User: The target is a TetR family transcriptional regulator from Luteibacter: MRYEKGHKEQTRQRIVEAAAQRFRADGIDAVGVVSLMGDVGLTQGGFYNHFESKEDLVRESVTVAATCAMERMAAKVTASRGERYRALINAYLSADHRDTPESGCVAAALSAEMARRPVETREAFTDGYGEMVELIASTLPASVRGKRRRTLAMAVFASLVGSLSLSRAVVDDGLSDEILSLGRQSALELVQAG
The starting binder is an antibody Fv: VH: EVQLVESGGGLVKPGGSLRLSCAASGFDVNDYKMHWVRQTPEKRLEWVATIAQYTDRTYFPDSVKGRFTISRDNAKNSLYLQMNSLRAEDTAVYYCARKGFGIIDNKLTMKWVWGQGTTVTVSS VL: DIVMTQTPLSLSVTPGQPASISCKSSQRLVSSKVIDLLNWYLQKPGQSPQLLIYYASRRASGVPDRFSGSGSGTDFTLKISRVEAEDVGVYYCMQELQYSLTFGGGTKVEIK

Predicted starting complex, target first:
């Protein structure tokens, strides 16, 4: 059994995965190093064995979260029959996604906070943003051509993020459900207008 | 379709300079992270440079840092690699490359687009 | 930088026989528990590298099912169940966990 490298690397990965969930659920500023390390059964000193700063962890967790969220969305889309953009919109603006921010889209959970982060963290966010836009573009009808596929996907994604973010923020459950329903309808109309 | 075409390779003496170009079509170079990768005569692939999307932030391995710069010209939709203080070990075929994703045939599919390469020979 | 160690350096295979190529990384390539950021490329003579396998085990579009990737963490394998003449070339693994993309040294596959 290799204690030092294998154990240290597994522990580091647990920290990154926990952070990816906690930051999406609670926001970056609300999650302290002490609290996070407690979640994985370690001390604050144990954190600095793996990371130079909280910001290094934030940056890595944004990358991990974006990759995982994209894979989960792609799996839901490919499991569905019929129009892929419709499957994507319905899966994205679902009660399940609204109610589990810790496993969901980085943009919906963290985009406002990203504006105040260092450029390296914003680059990690931008990479994930671009990949999600490409995923959405791949679901669009064949009638959407050329560079329009990317620009329409960007418009659709902005609509989806806005709807999901607002549905999480409002206090009334009925209003929240209405926002999701109207958001799905609006996103479908954007795609169908071409 | 997405295409990348490299040019500007040639024979250059040690200590010399050369600028490589990569013309892109089917997408805007500003919208993607862009890379240069080289293949040595020994058939080893080595990453050489990356430029981030939408910014002028750049990344290099230690072997070329300080000697190479990467840039793009959005108006010409082109990527450039400026190589200075060239050494014999910089002899290679240089490729530009871009990563993409999408759902193709009901699967999430990664697709790297590579150019055809341009040859740089650094020799006395 | 993450060091990628690829073995063997060359492989001479009788047509129709299996081939196996190993790639080991100096650190884990997992971005999450479900995704290893390890790709396999084939460069046929006179061509640019072509993606075969991404995320350790997923075949790229148009790649025959005789190619399969496996492994996780630090140990990865590319298998060709029955080598054909068109499979000749140099195979590379690559990690994309970091901006400093690093490649294995290559495995030259030839037909006996």
């Amino acid at each position: 059994m290799r204690y030092e490298k294998g154990h240290k690397e597994q522990t580091r990965q647990r920290i990154v995965e926990a952070a990816a969930q906690r930051f999406r659920a609670d926001g970056i500023d609300a999650v302290g190093v002490v609290s996070l390390m407690g979640d994985v059964g370690l001390t604050q000193g144990g954190f600095y064995n793996h990371f130079e700063s909280k910001e290094d962890l934030v940056r890595e967790s944004v990358t991990v979260a974006a990759t995982c969220a994209m894979e989960r969305m792609a799996a839901k889309v490919t499991a569905s029959r019929g129009e892929r953009y419709r499957a994507l919109i319905n899966a994205y603006l679902s009660a399940d996604h609204r109610d589990t921010p810790e496993s969901g889209c980085v943009a919906a959970a963290l985009s406002a906070e990203m504006a105040r982060r260092p450029v390296e963290t914003r680059e990690a966010f931008t990479d994930g943003y671009g990949e999600m836009v490409e995923l959405i573009a791949s679901t669009l009808p064949a009638s959407v051509r050329g560079k329009r596929r990317r620009t329409l996907a960007m418009a659709v994604f902005a609509s989806l993020v806005g709807s999901l973010s607002l549905s999480r923020a409002v206090v009334d459950d009925g209003l929240s459900d209405e926002i999701l329903s109207l958001g799905r309808q609006s996103a479908l109309e954007l795609v169908q207008a071409g | 379709e997405v295409q990348l075409v490299e040019s500007g390779g040639g024979l250059v003496k040690p200590g010399g300079s050369l600028r490589l170009s990569c013309a892109a079509s089917g997408f805007d170079v500003n919208d993607y992270k862009m890379h240069w990768v080289r293949q040595t005569p020994e058939k080893r692939l080595e990453w050489v440079a990356t430029i981030a999307q939408y910014t002028d932030r750049t990344y290099f391995p230690d072997s070329v840092k300080g000697r190479f710069t990467i840039s793009r010209d959005n108006a010409k939709n082109s990527l450039y690699l400026q190589m200075n203080s060239l050494r014999a070990e910089d002899t290679a075929v240089y490729y530009c490359a871009r990563k993409g994703f999408g759902i193709i045939d009901n699967k999430l599919t990664m697709k790297w687009v590579w150019g055809q390469g341009t040859t740089v020979t650094v020799s006395s | 930088d993450i060091v990628m160690t690829q073995t063997p350096l060359s492989l001479s295979v009788t047509p129709g026989q299996p081939a196996s190529i190993s790639c080991k990384s100096s650190q884990r390539l997992v971005s999450s528990k479900v995704i290893d950021l390890l790709n396999w490329y084939l460069q046929k003579p006179g061509q640019s590298p072509q993606l075969l396998i991404y995320y350790a085990s997923r075949r790229a579009s148009g790649v025959p099912d005789r190619f399969s990737g496996s492994g996780s963490g630090t140990d990865f394998t590319l298998k060709i169940s029955r080598v054909e003449a068109e499979d000749v070339g140099v195979y590379y693994c690559m990690q994309e966990l970091q901006y400093s993309l690093t490649f294995g040294g290559g495995t030259k596959v030839e037909i006996k």
Where do they meet?

Expert: At a mostly helical site rich in acidic residues. With each chain numbered sequentially, heavy CDR-H1 and CDR-H2 face target E120, E123, D127, E134, K147 and R150. CDR-H3 covers target M70, V77 and L135, while the light chain reaches target E9, E17, V64 and E71. All structures and binding outcomes here are computational estimates, and none has been measured.

User: Imagine a version that differs only by heavy Q53R. How would its affinity compare?

Expert: Predicted affinity is higher, making this candidate the running best. In CDR-H2, glutamine rests on target T126 and hydrogen-bonds to D127. Arginine lies along target T126, D127 and G130 and forms salt bridges with D127 and E134, so a long, positive side chain appears to suit this acidic patch.

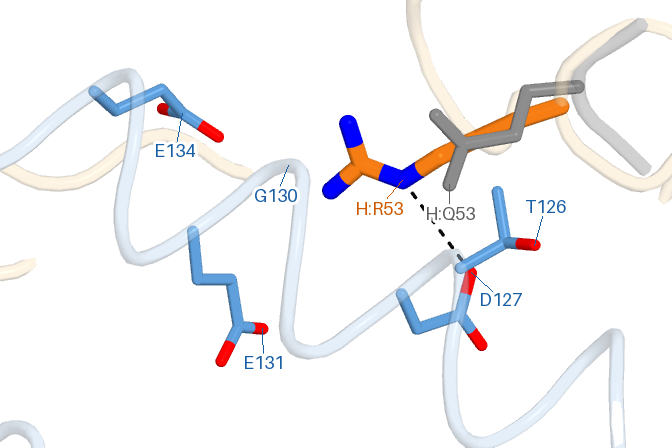
Heavy Q53R, with the old side chain gray, the new one orange, and target T126, D127, G130, E131 and E134 blue. These views use one predicted model apiece and draw its polar contacts as dashes; a bond that most other predictions lack is treated as absent in the text.

User: How's binding affected by heavy K33E?

Expert: Negatively, in the prediction, so the lysine stays. This CDR-H1 position loses its salt bridge to target D127, and the binder shifts. Glutamate finds no lasting partner, probably because the aspartate repels it.

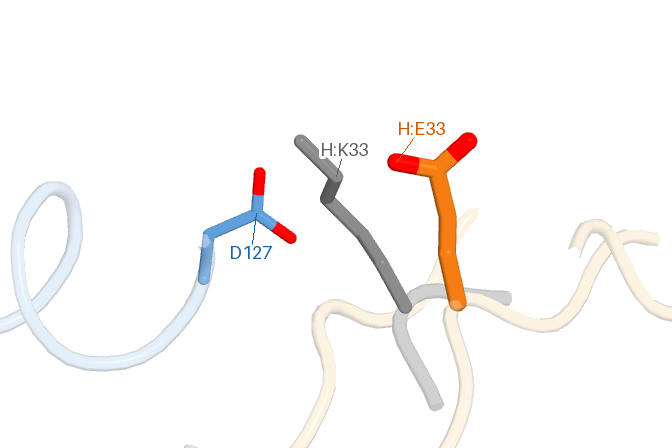
Heavy K33E beside target D127.

User: Say we put in heavy Y54V. Gain, loss, or no real change?

Expert: A large predicted loss. The CDR-H2 tyrosine leans on target T126 and hydrogen-bonds to R150. Valine keeps neither contact, presumably because it is short and has no hydroxyl. Heavy R53 also loses its bridge to target E134.

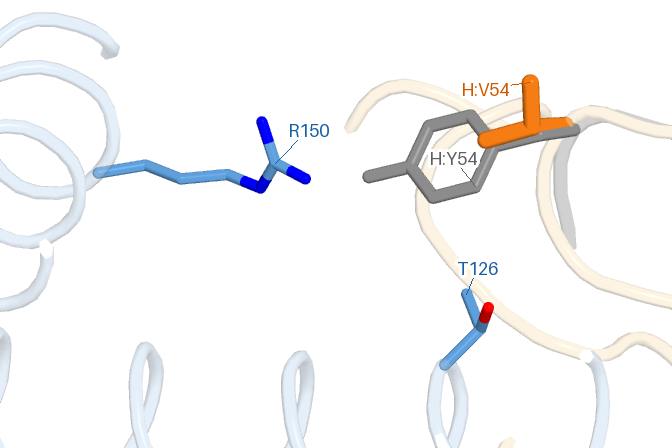
Heavy Y54V with target T126 and R150.

User: How would affinity with heavy G100L compare with the running best?

Expert: It is computed to be higher, and the edit is carried forward. Both glycine and leucine only graze target E134, so direct contact doesn't explain it. Nearby, heavy R98 takes over the salt bridge to E134 from heavy R53, and heavy F101 trades a backbone hydrogen bond to that residue for packing. Leucine may act by adjusting the shape of CDR-H3.

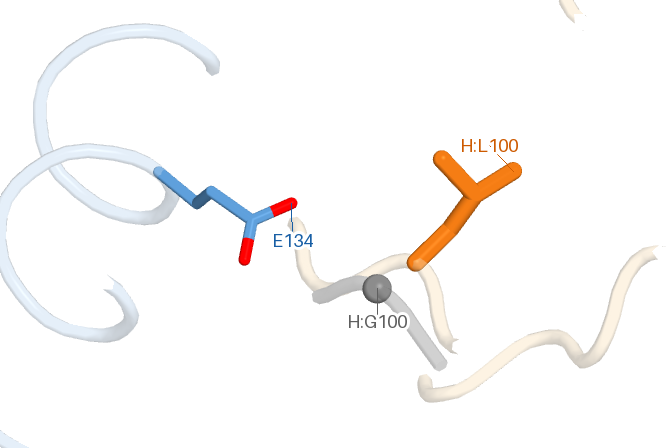
Heavy G100L near target E134.

User: What does heavy Y32R do to binding?

Expert: It sharply weakens predicted binding. The CDR-H1 tyrosine sits against target E134, and arginine keeps that contact while adding a salt bridge. However, heavy F101 comes off target E131 and E134, and heavy N106 loses its hydrogen bond to the target T78 backbone. Disturbing CDR-H3 may cost more than the charge pair returns.

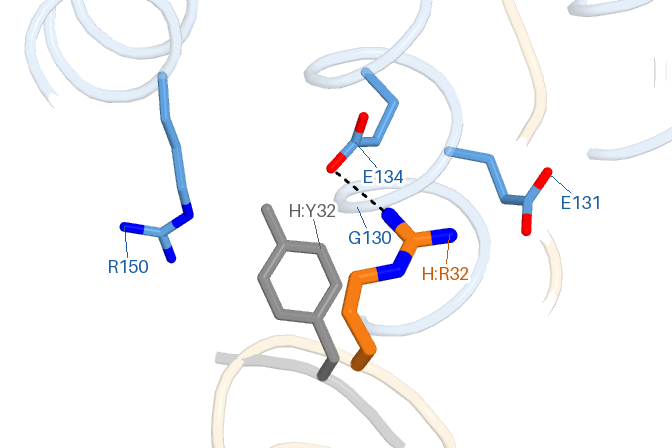
Heavy Y32R among target G130, E131, E134 and R150.

User: Suppose we make heavy I103T. Gain, loss, or neither?

Expert: Loss, and the modelled drop is large. This CDR-H3 isoleucine nestles among target A74, V77, T78, R84 and L135, with a backbone hydrogen bond to S138. Threonine merely brushes target R84. It is likely too small and polar for this largely hydrophobic patch.

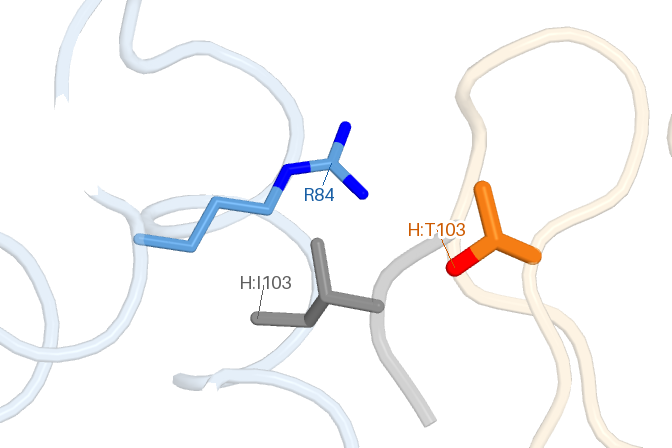
Heavy I103T near target R84, with the old binder laid onto the new pose.

User: Picture the running best with light S32G. Where would its affinity stand?

Expert: About level, by prediction, so the edit isn't kept. The CDR-L1 serine makes a backbone hydrogen bond to target Q13, whereas glycine only skims Q13, E17, V64 and C68. That bond seems to contribute little.

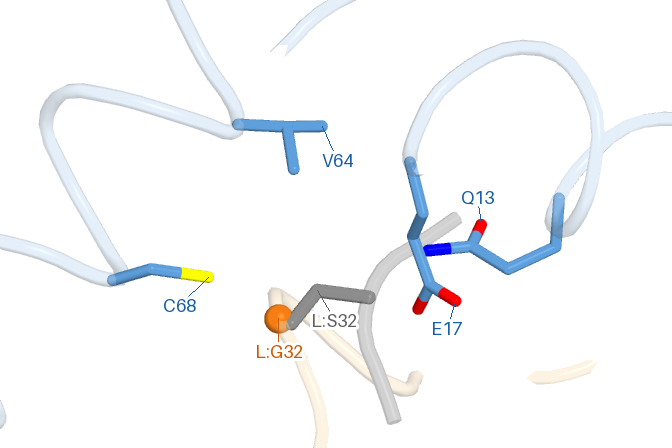
Light S32G with target Q13, E17, V64 and C68.

User: How's binding affected by light Y99R?

Expert: Hardly at all, as modelled, and tyrosine stays. This CDR-L3 position gives up its packing against target E123 and brings a positive charge near target R59. Both sound unfavorable, so the contacts don't account for the tolerance.

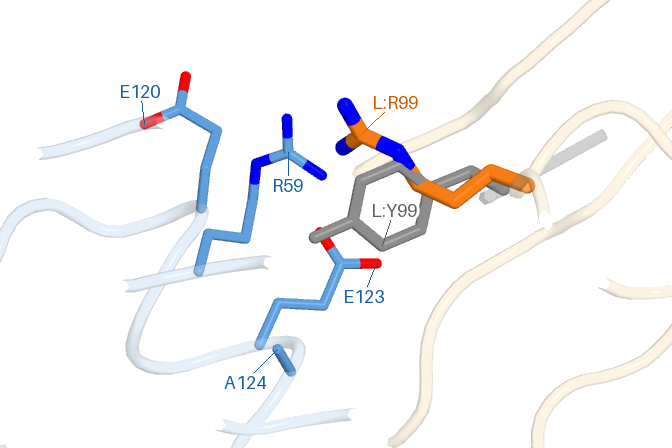
Light Y99R with target R59, E120, E123 and A124.

User: Say we introduce heavy R53E. Gain, loss, or no real change?

Expert: A predicted loss. Arginine bridges to target D127, while glutamate rests on T126 and puts a like charge next to D127. Neighboring CDR-H2 residues lose packing too. Alongside the glutamine comparison, this suggests that positive charge matters here.

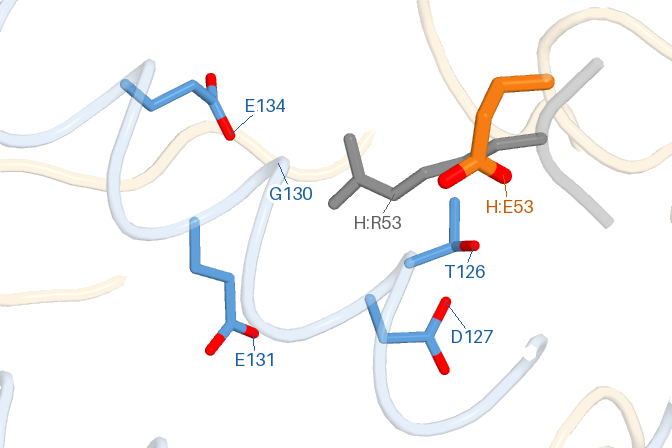
Heavy R53E with target T126, D127, G130, E131 and E134.

User: If a candidate differed only by light S31G, how would its affinity compare?

Expert: Expected affinity is comparable, leaving the running best unchanged. In CDR-L1, serine lies against target Q13, and glycine makes only faint contact with V64. Light R28 also loses its hydrogen bond to target Q13, again apparently at little cost.

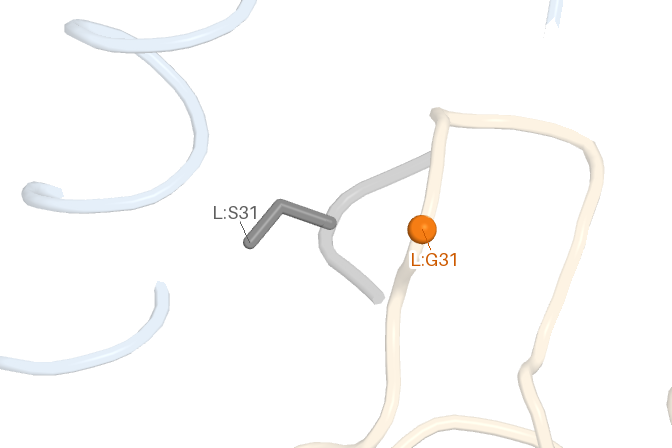
Light S31G, with the old binder laid onto the new pose and no target residue close enough to draw.

User: How does binding respond to heavy R57Y?

Expert: It is predicted to weaken. The CDR-H2 arginine forms salt bridges with target E120 and E123. Tyrosine still touches target V119 and E123 but cannot pair charges, which is the likely cost, although several light chain contacts also disappear.

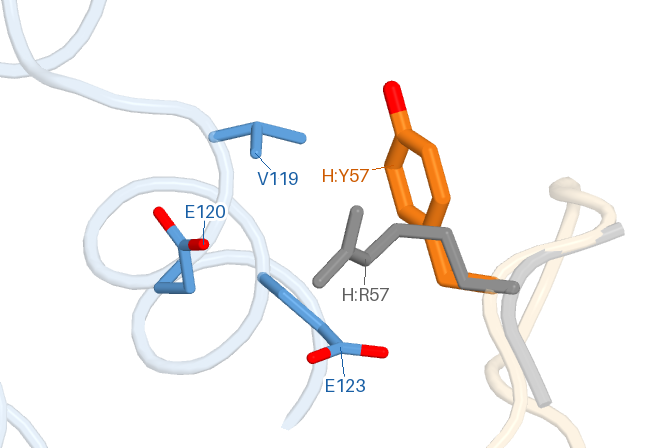
Heavy R57Y beside target V119, E120 and E123.

User: Say we build in light I35G. Gain, loss, or neither?

Expert: No real change is predicted, and isoleucine stays. It extends from CDR-L1 onto target T67 and E71, while glycine holds no consistent contact. That packing looks dispensable in this candidate.

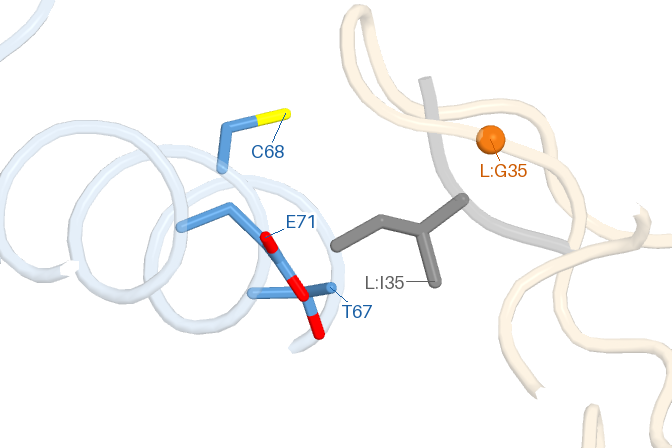
Light I35G with target T67, C68 and E71.

User: Imagine heavy R98P as the only difference. How would affinity compare?

Expert: It is computed to be far lower. The CDR-H3 arginine bridges to target E134, but the proline candidate cannot be placed reliably on the target, so its contacts are uncertain. Proline removes the charge and restricts the backbone, and either could matter.

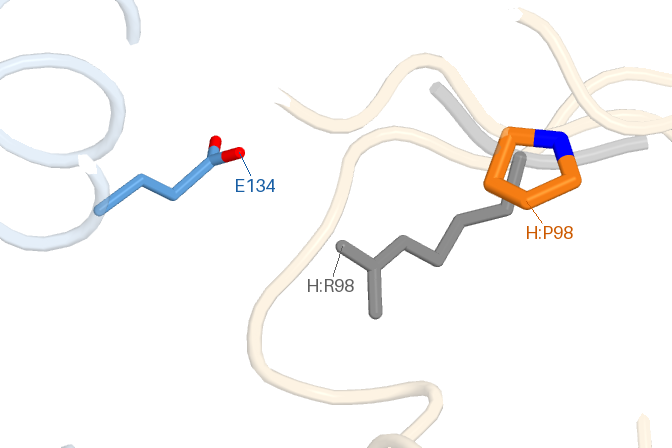
Heavy R98P with target E134.

User: How's binding affected by heavy K107Y?

Expert: It isn't, really, according to the prediction, so lysine remains. Either side chain at this CDR-H3 position scarcely reaches target T78, which may be why the swap matters little, even though heavy N106 loses its hold on T78.

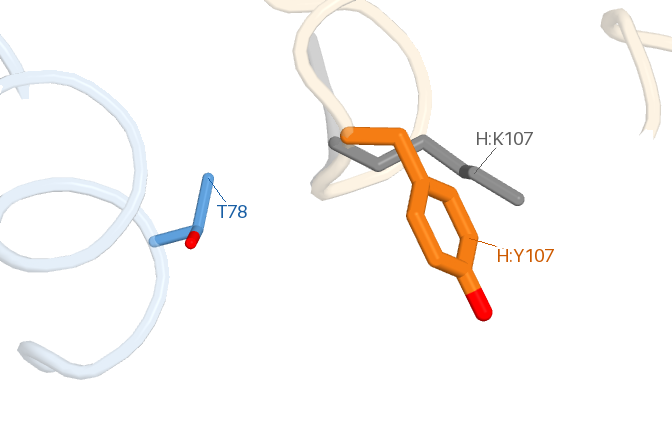
Heavy K107Y near target T78.

User: Suppose we add light S31L. Gain, loss, or no real change?

Expert: A predicted gain, and this becomes the running best. Serine touches target Q13, whereas leucine settles onto V64 and T67. Since glycine here makes little difference, the benefit probably comes from new hydrophobic packing rather than from removing serine.

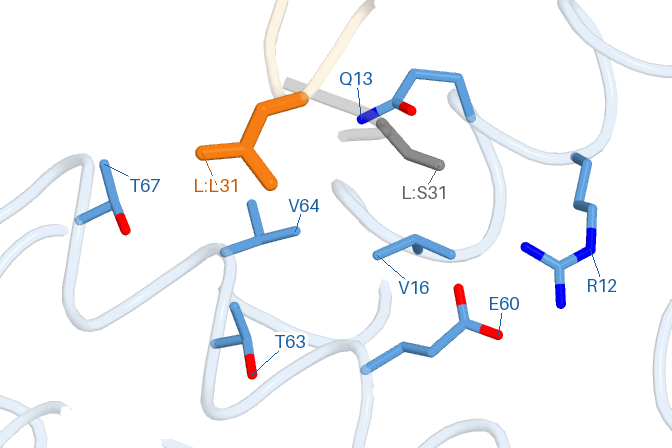
Light S31L among target residues including Q13, V16, T63, V64 and T67.

User: How would that version's affinity compare once light S32A is added?

Expert: Modelled affinity is lower, so serine stays. Serine now only grazes target Q13, E17 and C68, while alanine contacts C68 and makes a backbone hydrogen bond to E17. Light V30 comes off target Q13, but the contacts don't clearly explain the drop. The neutral glycine edit precedes light S31L, so the two aren't directly comparable.

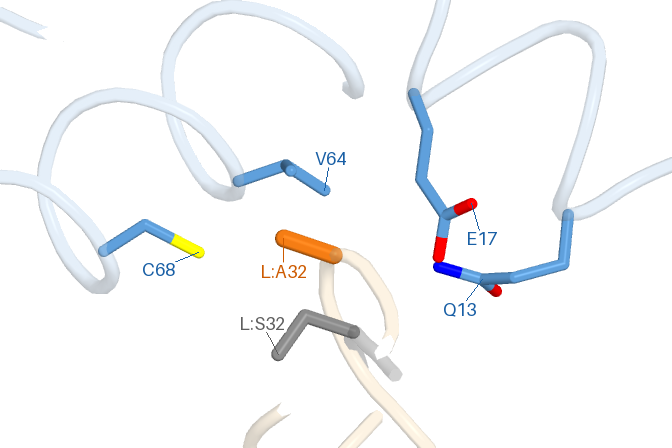
Light S32A with target Q13, E17, V64 and C68.

User: What does heavy Y59P do to binding?

Expert: It greatly reduces predicted binding. The CDR-H2 tyrosine both lies against target E123 and hydrogen-bonds to it, and proline does neither. Lacking a backbone NH, proline may also distort the local structure.

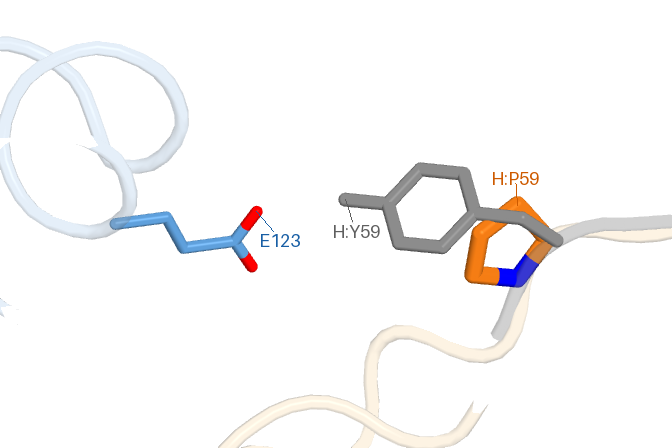
Heavy Y59P beside target E123.

User: Which candidate is best overall?

Expert: The one carrying heavy Q53R, heavy G100L and light S31L. It is predicted to bind far better than the start, and its interface is modelled with confidence.
Its sequence is: VH: EVQLVESGGGLVKPGGSLRLSCAASGFDVNDYKMHWVRQTPEKRLEWVATIARYTDRTYFPDSVKGRFTISRDNAKNSLYLQMNSLRAEDTAVYYCARKLFGIIDNKLTMKWVWGQGTTVTVSS VL: DIVMTQTPLSLSVTPGQPASISCKSSQRLVLSKVIDLLNWYLQKPGQSPQLLIYYASRRASGVPDRFSGSGSGTDFTLKISRVEAEDVGVYYCMQELQYSLTFGGGTKVEIK

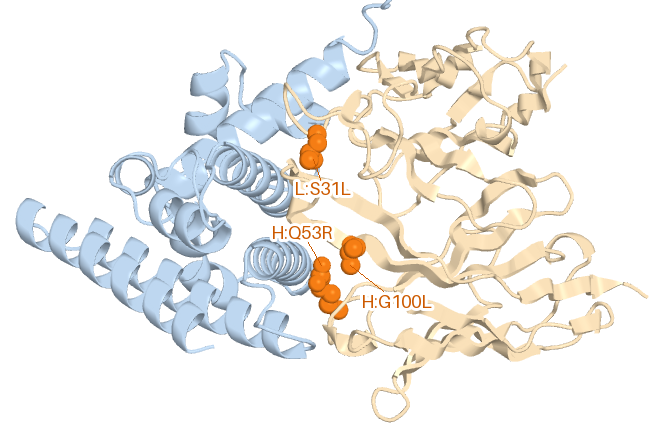
The whole final complex, with the target pale blue, the binder pale orange, and side chains that differ from the start as orange spheres.

User: So what does this target want from a binder?

Expert: The predictions favor positive side chains along its acidic helix: heavy K33 and R53 at target D127, heavy R57 at target E120 and E123, and heavy R98 at target E134. They favor tyrosines that both pack and hydrogen-bond at heavy 54 and 59. Sizeable hydrophobic residues suit heavy 103, against target V77 and L135, and light 31, against target V64 and T67. Leucine is also preferred to glycine at heavy 100, perhaps for loop shape. Light 35, light 99 and heavy 107 tolerate the edits considered.

They argue against glutamate at heavy 33 or 53, proline at heavy 59 or 98, smaller residues at heavy 54 or 103, and alanine at light 32 beside light L31. Extra positive charge is not always welcome either: heavy 32 is better left as tyrosine, even though arginine there makes a salt bridge.